Mutating a minibinder against a DsbD N-terminal domain protein

The target was a Deinococcus protein containing a thiol:disulfide interchange protein DsbD N-terminal domain.

Target sequence: MIPALLLAATLGGAPSVPALTVSVRPPPGVGFNVRGPSLITVQAGTYRREFPLTGVPDPTYPDAFRAVRPLSVRLPARVRGPVTLHAHLFLCDRVSGVCTVQEHTRRVTLKAGTTVPVVLQLPAER

Starting binder: SIEDEILTDEGVERVARRMAADAEVGIRIGERLAEFARENGETALYKTVSEIAERLKAGEKIPASAIRRQLLFAQFKVRLVYERKRAAQ

Structure prediction before any mutation:
């Protein structure tokens, strides 16, 4: 038996843990516009990459996702220390139908061998 | 036109500040954007900008930062309307 784990180890290393996870939590009654390209940009020095968010459908409200799935971010080993996250989020209040774009910035410090959890709790509009 | 002015982030910022500073100006801008939305079949935009106008008519003071977030959504939709029109030509 040549286990799949041995083959993965011989191809330059076992899969690393993600550098960070990003969870975006809207206020109650607020979803993510299905047509809006919501994304997280990760920036560290010259490194910059955009990560689209994956929506969770709301069968009772087809114009907005009820949530987005947590994002797992894997980064090159050279990217360490301070990282800036920029969120560009298309939101709709499911009760009023009012839609907005929110921009948020979070700074985190990466640590070797660990996953840094980031939770973006979005404020209520007002 | 207002829909053209908000095509840039700087324009969004200027328009949001004007709407926050003067309720009568804000109402007119919201109603102009609502007309644009209605003419182009943009229901979510219509609801969003009509709500701004309704709150201002009710005497609510709305900070420029809150108006800006709604105008950034409007900017997204105005750009989509123009992309649709260009693609149809």
């Amino acid at each position: 038996m040549i286990p799949a784990l041995l083959l993965a180890a011989t191809l330059g290393g076992a899969p690393s843990v993600p550098a960070l996870t990003v969870s975006v939590r809207p206020p109650p009654g607020v979803g993510f516009n299905v047509r809006g390209p919501s994304l997280i940009t990760v920036q560290a020095g010259t490194y910059r990459r955009e990560f689209p968010l994956t929506g969770v459908p709301d069968p009772t409200y087809p114009d907005a996702f009820r949530a987005v799935r947590p994002l797992s971010v894997r980064l090159p080993a050279r990217v360490r220390g301070p990282v800036t996250l920029h969120a560009h989020l298309f939101l709709c209040d499911r009760v009023s139908g009012v839609c907005t774009v929110q921009e948020h910035t979070r700074r985190v410090t990466l640590k070797a061998g660990t996953t840094v959890p980031v939770v973006l709790q979005l404020p209520a509009e007002r | 036109s207002i829909e053209d002015e908000i095509l840039t982030d700087e324009g969004v910022e200027r328009v949001a500040r004007r709407m926050a500073a003067d309720a009568e100006v804000g109402i007119r801008i919201g109603e102009r954007l609502a007309e644009f939305a209605r003419e182009n079949g943009e229901t979510a935009l219509y609801k969003t900008v009509s709500e701004i106008a309704e709150r201002l008519k009710a005497g609510e003071k709305i900070p420029a930062s809150a108006i800006r977030r709604q105008l950034l959504f409007a900017q997204f939709k105005v750009r989509l309307v123009y992309e649709r029109k260009r693609a149809a030509q």

None of these binders was made or tested; all structures and binding effects are predictions.

Round 1 made the binder mutations A44V/E60V/R69N/F73N. A44 grazed the target, E60 paired with target R126, and F73 rested on target C99 and T100. R69 lay along target T100 to Q102, with a backbone hydrogen bond to target V101 and a salt bridge to target E125. The variant was predicted to bind far more weakly than the start. It had no reliable pose, perhaps because the short asparagines covered too little of the target strand.

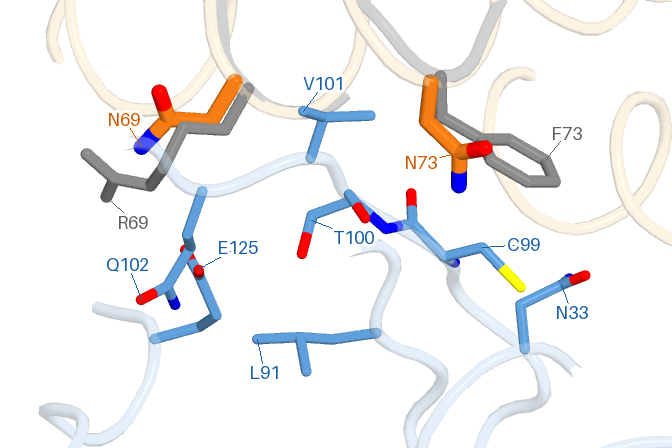
R69N/F73N overlaid on the earlier pose near target C99 to Q102, with old side chains gray, new ones orange and target residues blue. Only one of the repeated predictions is pictured each time, with dashes for its possible hydrogen bonds; the description keeps to bonds found in a majority of the models.

Round 2 tried F73P/F76L, replacing F73 and the ring that lay against target G36, P37 and F90. The pair was predicted to be very detrimental. No dependable complex emerged; proline probably disturbed the binder's fifth helix, and two aromatic surfaces were gone.

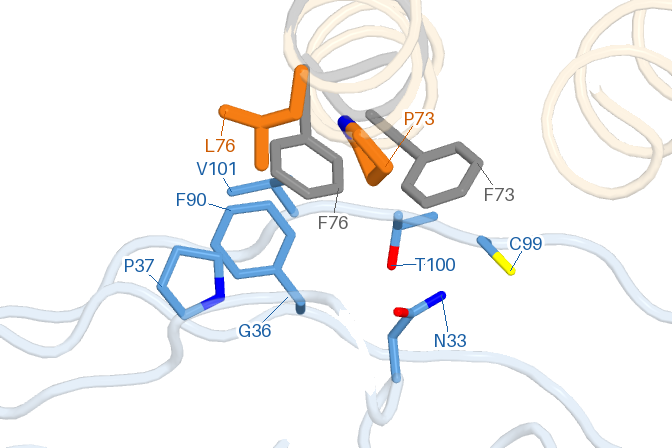
F73P/F76L on the earlier pose, near target P37, F90 and C99.

Round 3 made R68H/Q70M. R68 formed a salt bridge with target E103, and Q70 touched target V98. Computed binding was far worse than for the start. The pose was uncertain, but histidine, shorter and mostly neutral, would be a poor partner for glutamate.

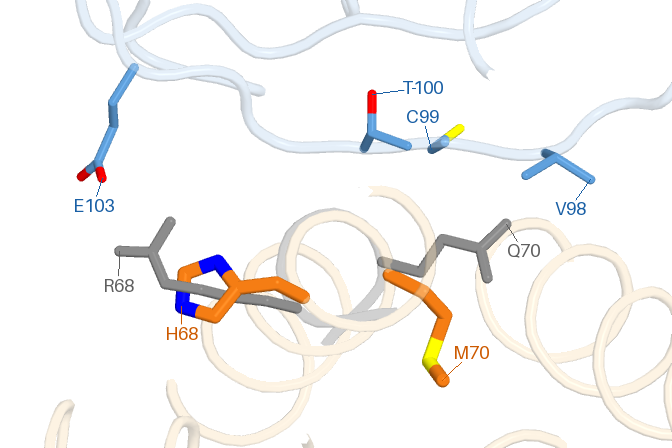
R68H/Q70M on the earlier pose, near target V98 and E103.

Round 4 tried K47R/F73W, where K47 leaned on target G97 and F73 on target C99 and T100. The modelled hold loosened greatly. No placement was convincing, and tryptophan may have been too bulky.

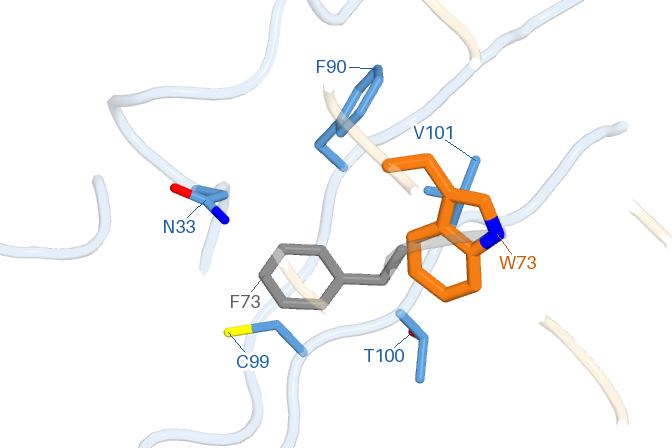
F73W near target F90, C99 and T100.

Round 5 combined A44Y/K47R/R69M/F73Y, at positions facing target G97 to Q102. Predicted affinity fell sharply. Without a trustworthy pose, no contact explained the loss.

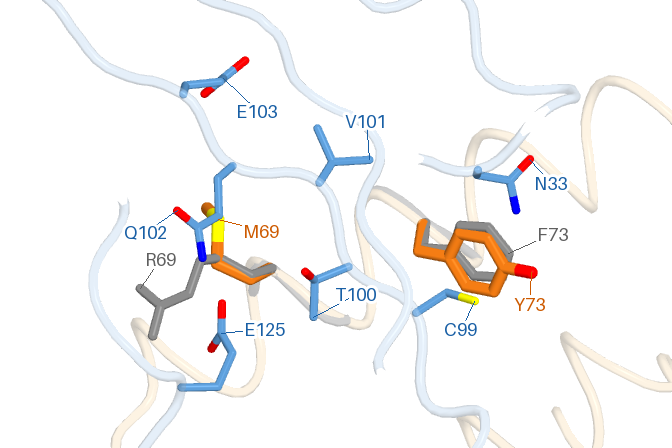
R69M/F73Y on the earlier pose, near target C99 to E103.

Round 6 made K47F/E60K/Q70K/F73A, replacing partners of target G97, R126, V98 and C99, respectively. The computed interface was likely far worse than the starting one. Its geometry was unresolved, though alanine would remove most of the packing at position 73.

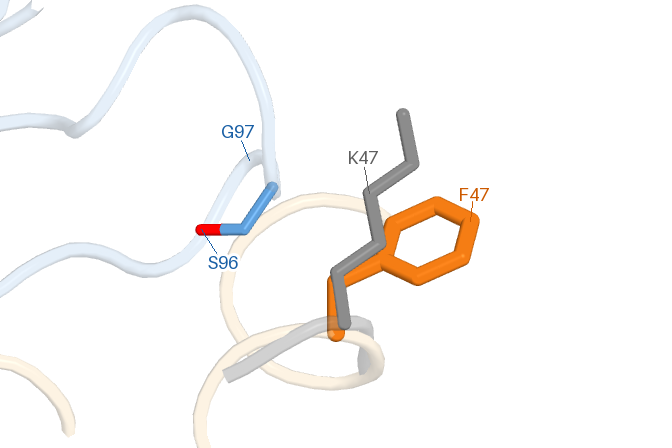
K47F on the earlier pose, near target S96 and G97.

Round 7 tried K47W/T48V/R69K/F76Y. T48 touched target V98 and hydrogen-bonded to the backbone of target C99; the others met target G97, V101 and F90. This was predicted to be a much weaker binder, with no settled pose. Valine's lack of a hydroxyl was one possible cause.

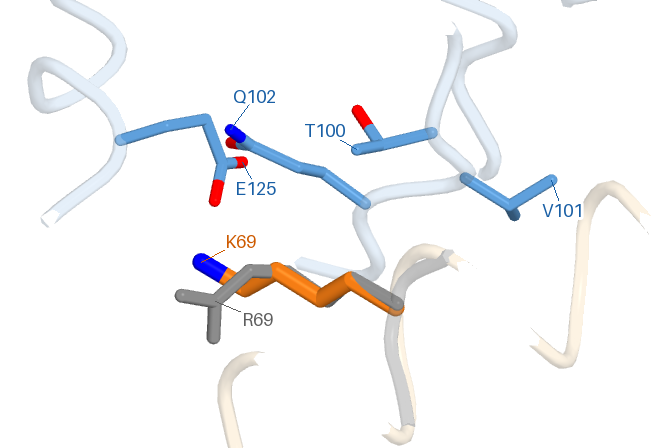
R69K on the earlier pose, near target V101 and E125.

Round 8 made R68L/K77R. R68 paired with target E103, while K77 sat near the like-charged target R35. The mutations were predicted to harm binding badly. No clear pose resulted, plausibly because an attraction was removed while a repulsion remained.

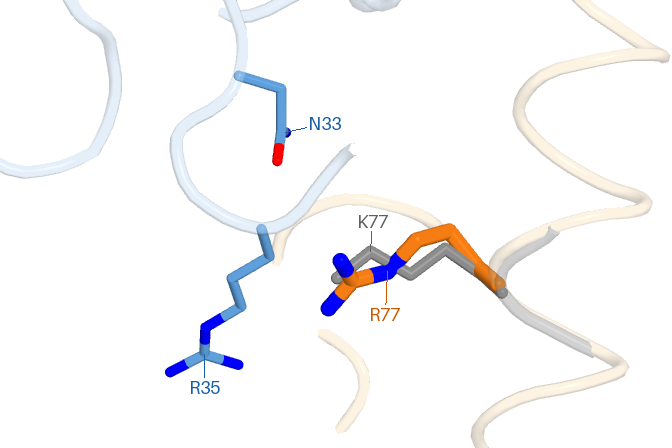
K77R on the earlier pose, near target N33 and R35.

Round 9 tried R69L/L72E, changing two residues that rested on target V101. Expected binding was far worse than for the start, still the best design so far. The binder could not be placed reliably, and a charge against valine was probably costly.

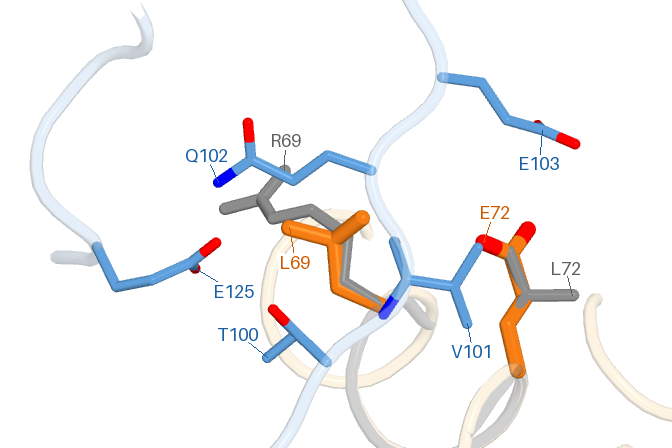
R69L/L72E on the earlier pose, near target V101 and E103.

Round 10 made Q70R/F76H. Q70 touched target V98, and F76 covered target G36, P37 and F90. The modelled hold tightened greatly, and both mutations were carried forward. R70 lay against target T100, formed a salt bridge with target E125 and hydrogen-bonded to the backbone of target R126. H76 kept contact with target F90 and bonded to the backbone of target R35. The charge of binder R55 also no longer crowded target R126. The added polar contacts probably helped, though neither mutation was tried alone.

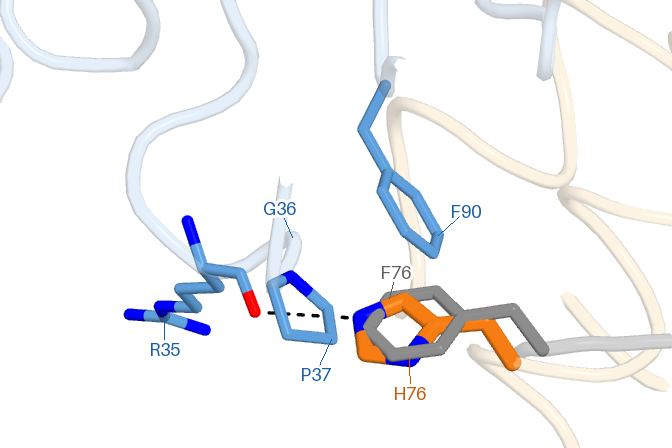
F76H near target R35, G36, P37 and F90.

Round 11 tried R55D/A66H/L72R/H76D. R55 and H76 bonded to the backbones of target R126 and R35, A66 grazed target E125, and L72 touched target V101. Predicted affinity dropped far below that of the best design so far. No credible pose remained; charges at 72 and 76 probably suited their nonpolar partners poorly.

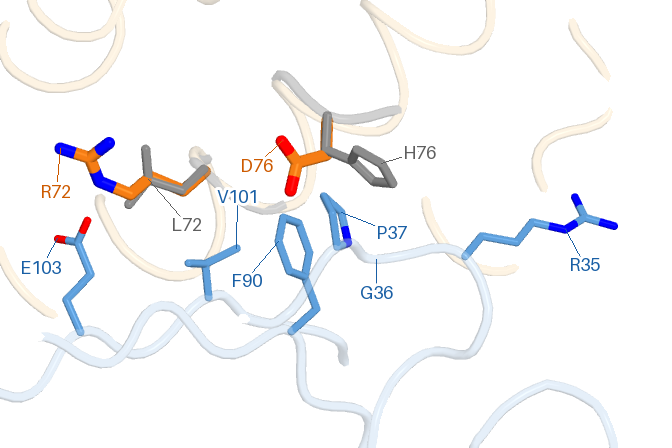
L72R/H76D on the earlier pose, near target F90 and V101.

Round 12 made E51P/F73H. E51 lay against target V98, and F73 against target C99 and T100. The computed interface was likely much poorer, and its arrangement was uncertain. Proline may have distorted the fourth helix, and histidine offered a more polar ring.

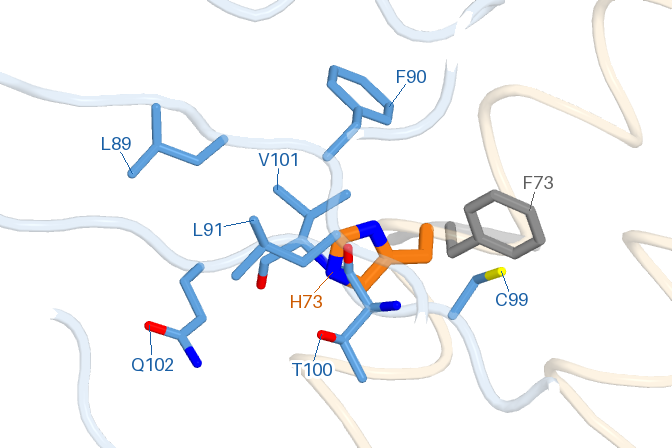
F73H on the earlier pose, near target F90, C99 and T100.

Round 13 combined E13A/G30A/S50G/K77M. The first three positions had no lasting target contact, and K77 sat near target R35. The variant was predicted to bind more strongly, and all four mutations were kept. M77 only brushed target R35, which gained a salt bridge from binder E42 and packing from binder L80, while H76 reached target P37. Removing a positive charge may have let the arginine settle, although the other mutations could have contributed.

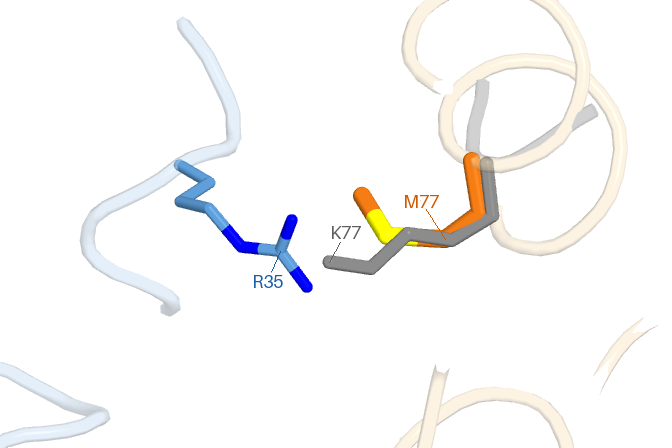
K77M near target R35.

Round 14 tried E51I/A66W/R68H/H76I, at positions meeting target V98, E125, E103 and the R35 loop, respectively. The set was predicted to be strongly detrimental. I51 still touched target V98 and W66 bonded to the backbone of target R126, but H68 lost the salt bridge and I76 kept only target F90. These losses, with reduced packing by R69 and R70, probably outweighed the gains.

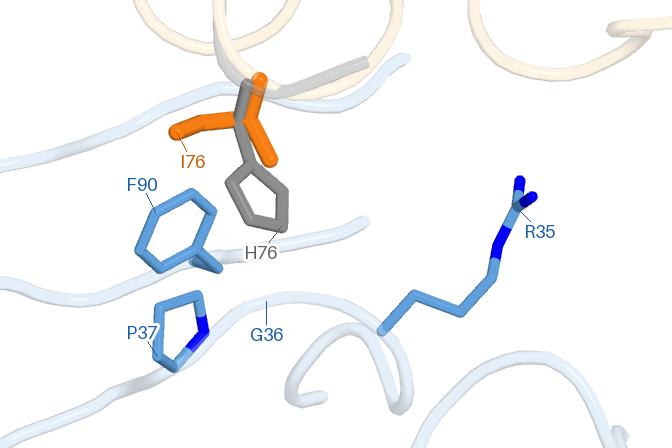
H76I near target R35, P37 and F90.

Round 15 made T48L/E60D/A66K/R84E. T48 bonded to the backbone of target C99, E60 now had no stable partner, A66 grazed target E125, and R84 lay near target R35. Computed binding was far worse than for the best design so far. L48 lost the hydrogen bond, D60 and E84 made no lasting contact, and R69 packed less. K66 bonded to the backbone of target R126 as R55 let go. Losing the threonine hydroxyl was again a plausible cause.

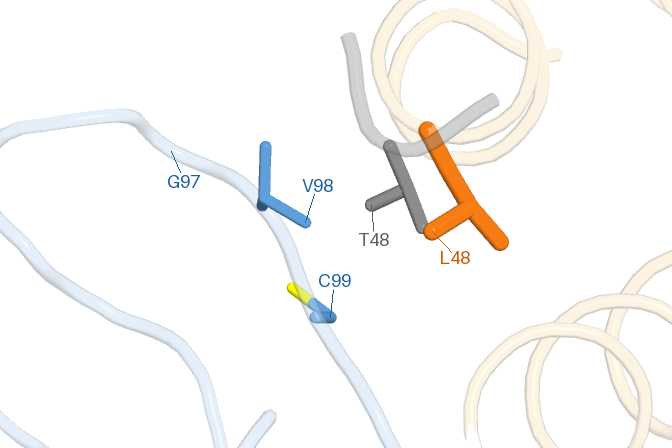
T48L near target G97, V98 and C99.

Round 16 tried L7E/A66S/H76F/L80E. L7 had no regular target contact, A66 grazed target E125, and H76 and L80 both met target R35. The modelled hold was about unchanged, and the mutations were not kept. S66 hydrogen-bonded to target E125 and R126, F76 covered target R35 to P37 and F90, and E80 paired with target R35. These gains may have offset the lost histidine hydrogen bond.

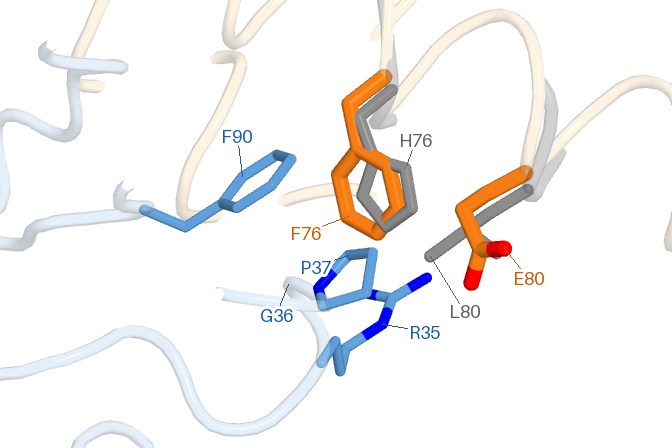
H76F/L80E near target R35, P37 and F90.

Round 17 made E51L/R70Y. E51 touched target V98, and R70 engaged target T100, E125 and R126. Predicted affinity decreased steeply. No pose was dependable, perhaps because tyrosine could not reproduce arginine's flexible reach and hydrogen bonding.

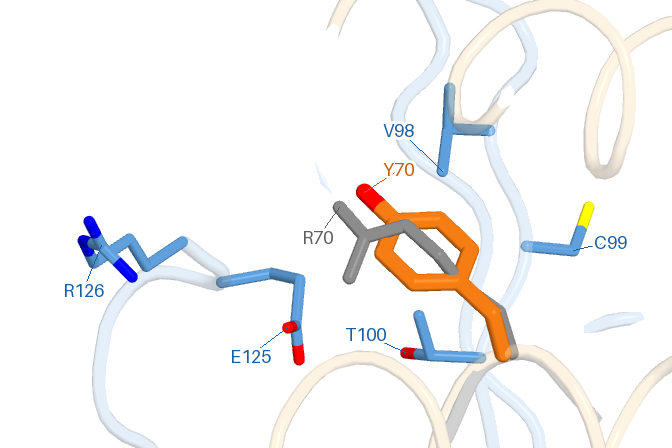
R70Y on the earlier pose, near target T100, E125 and R126.

Round 18 tried E42I/R69M, replacing the salt-bridge partners of target R35 and E125. The computed interface was likely far worse, with no well-defined pose. Lost pairing with target R35, or lost polarity at 69, could have been responsible.

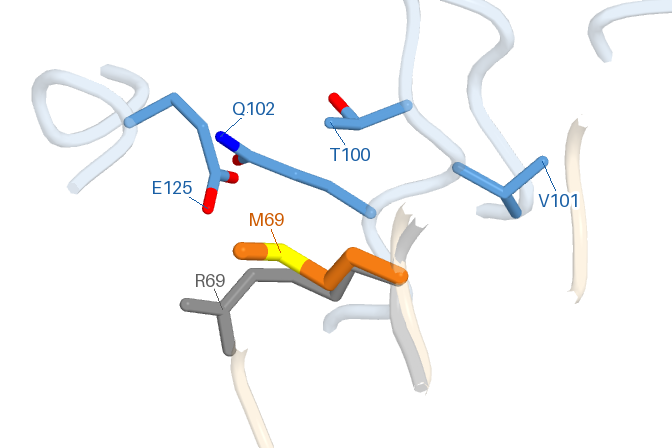
R69M on the earlier pose, near target V101 and E125.

Round 19 made K61S/R69Q. K61 had no lasting target contact, while R69 engaged target T100, V101 and E125. Predicted binding was comparable to that of the best design so far, which was retained. Q69 preserved the strand packing and backbone hydrogen bond. Both 69 and 70 lost their salt bridges to target E125, while A66 gained contact with target R126 and R70 with target V98. Fit along the strand therefore seemed to matter more than charge at 69.

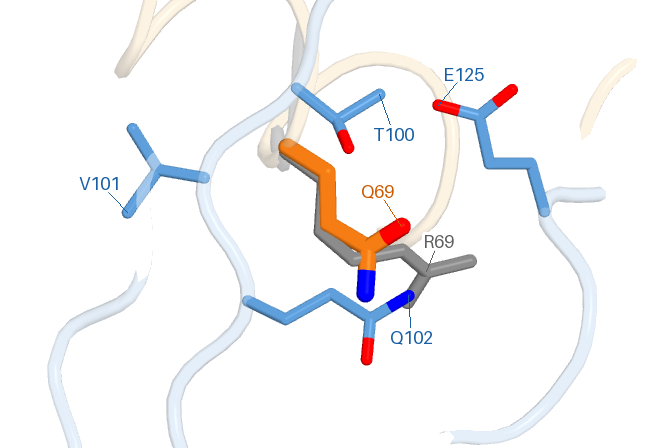
R69Q near target T100, V101 and E125.

The best design overall came from round 13 and carried E13A/G30A/S50G/Q70R/F76H/K77M. It was predicted to bind far better than the start, through a confidently modelled interface.

Final binder: SIEDEILTDEGVARVARRMAADAEVGIRIAERLAEFARENGETALYKTVGEIAERLKAGEKIPASAIRRRLLFAQHMVRLVYERKRAAQ

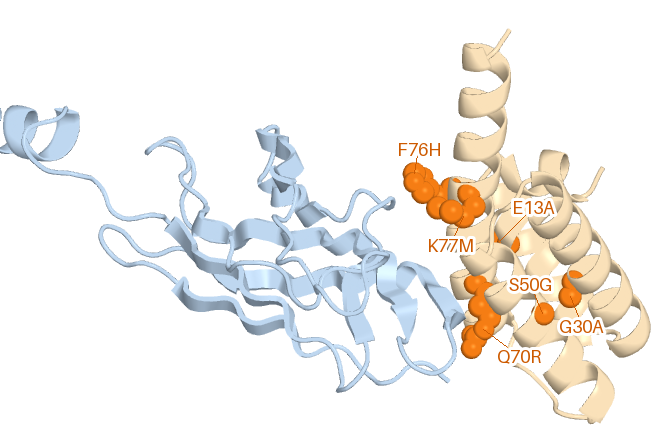
The final complex, with the target pale blue, the binder pale orange and side chains that differ from the start as orange spheres.

The predictions favored a binder whose fourth and fifth helices covered the target strand from G97 to E103. Because mutations always came in groups, the preferences at single positions remain inferences. Along that strand they were lysine at 47, threonine at 48 for its hydrogen bond, glutamate at 51, arginine at 68 for target E103, and nonpolar leucine and phenylalanine at 72 and 73. A long polar side chain, arginine or glutamine, suited 69.

On the flanks, the predictions favored arginines at 55 and 70 reaching the backbone of target R126, and a histidine or phenylalanine ring at 76 against target P37 and F90. Around target R35 they favored glutamate at 42, an uncharged residue at 77, and leucine or glutamate at 80. They argued against prolines in the contact helices, charges at 72 or 76, and replacing T48, R68 or F73.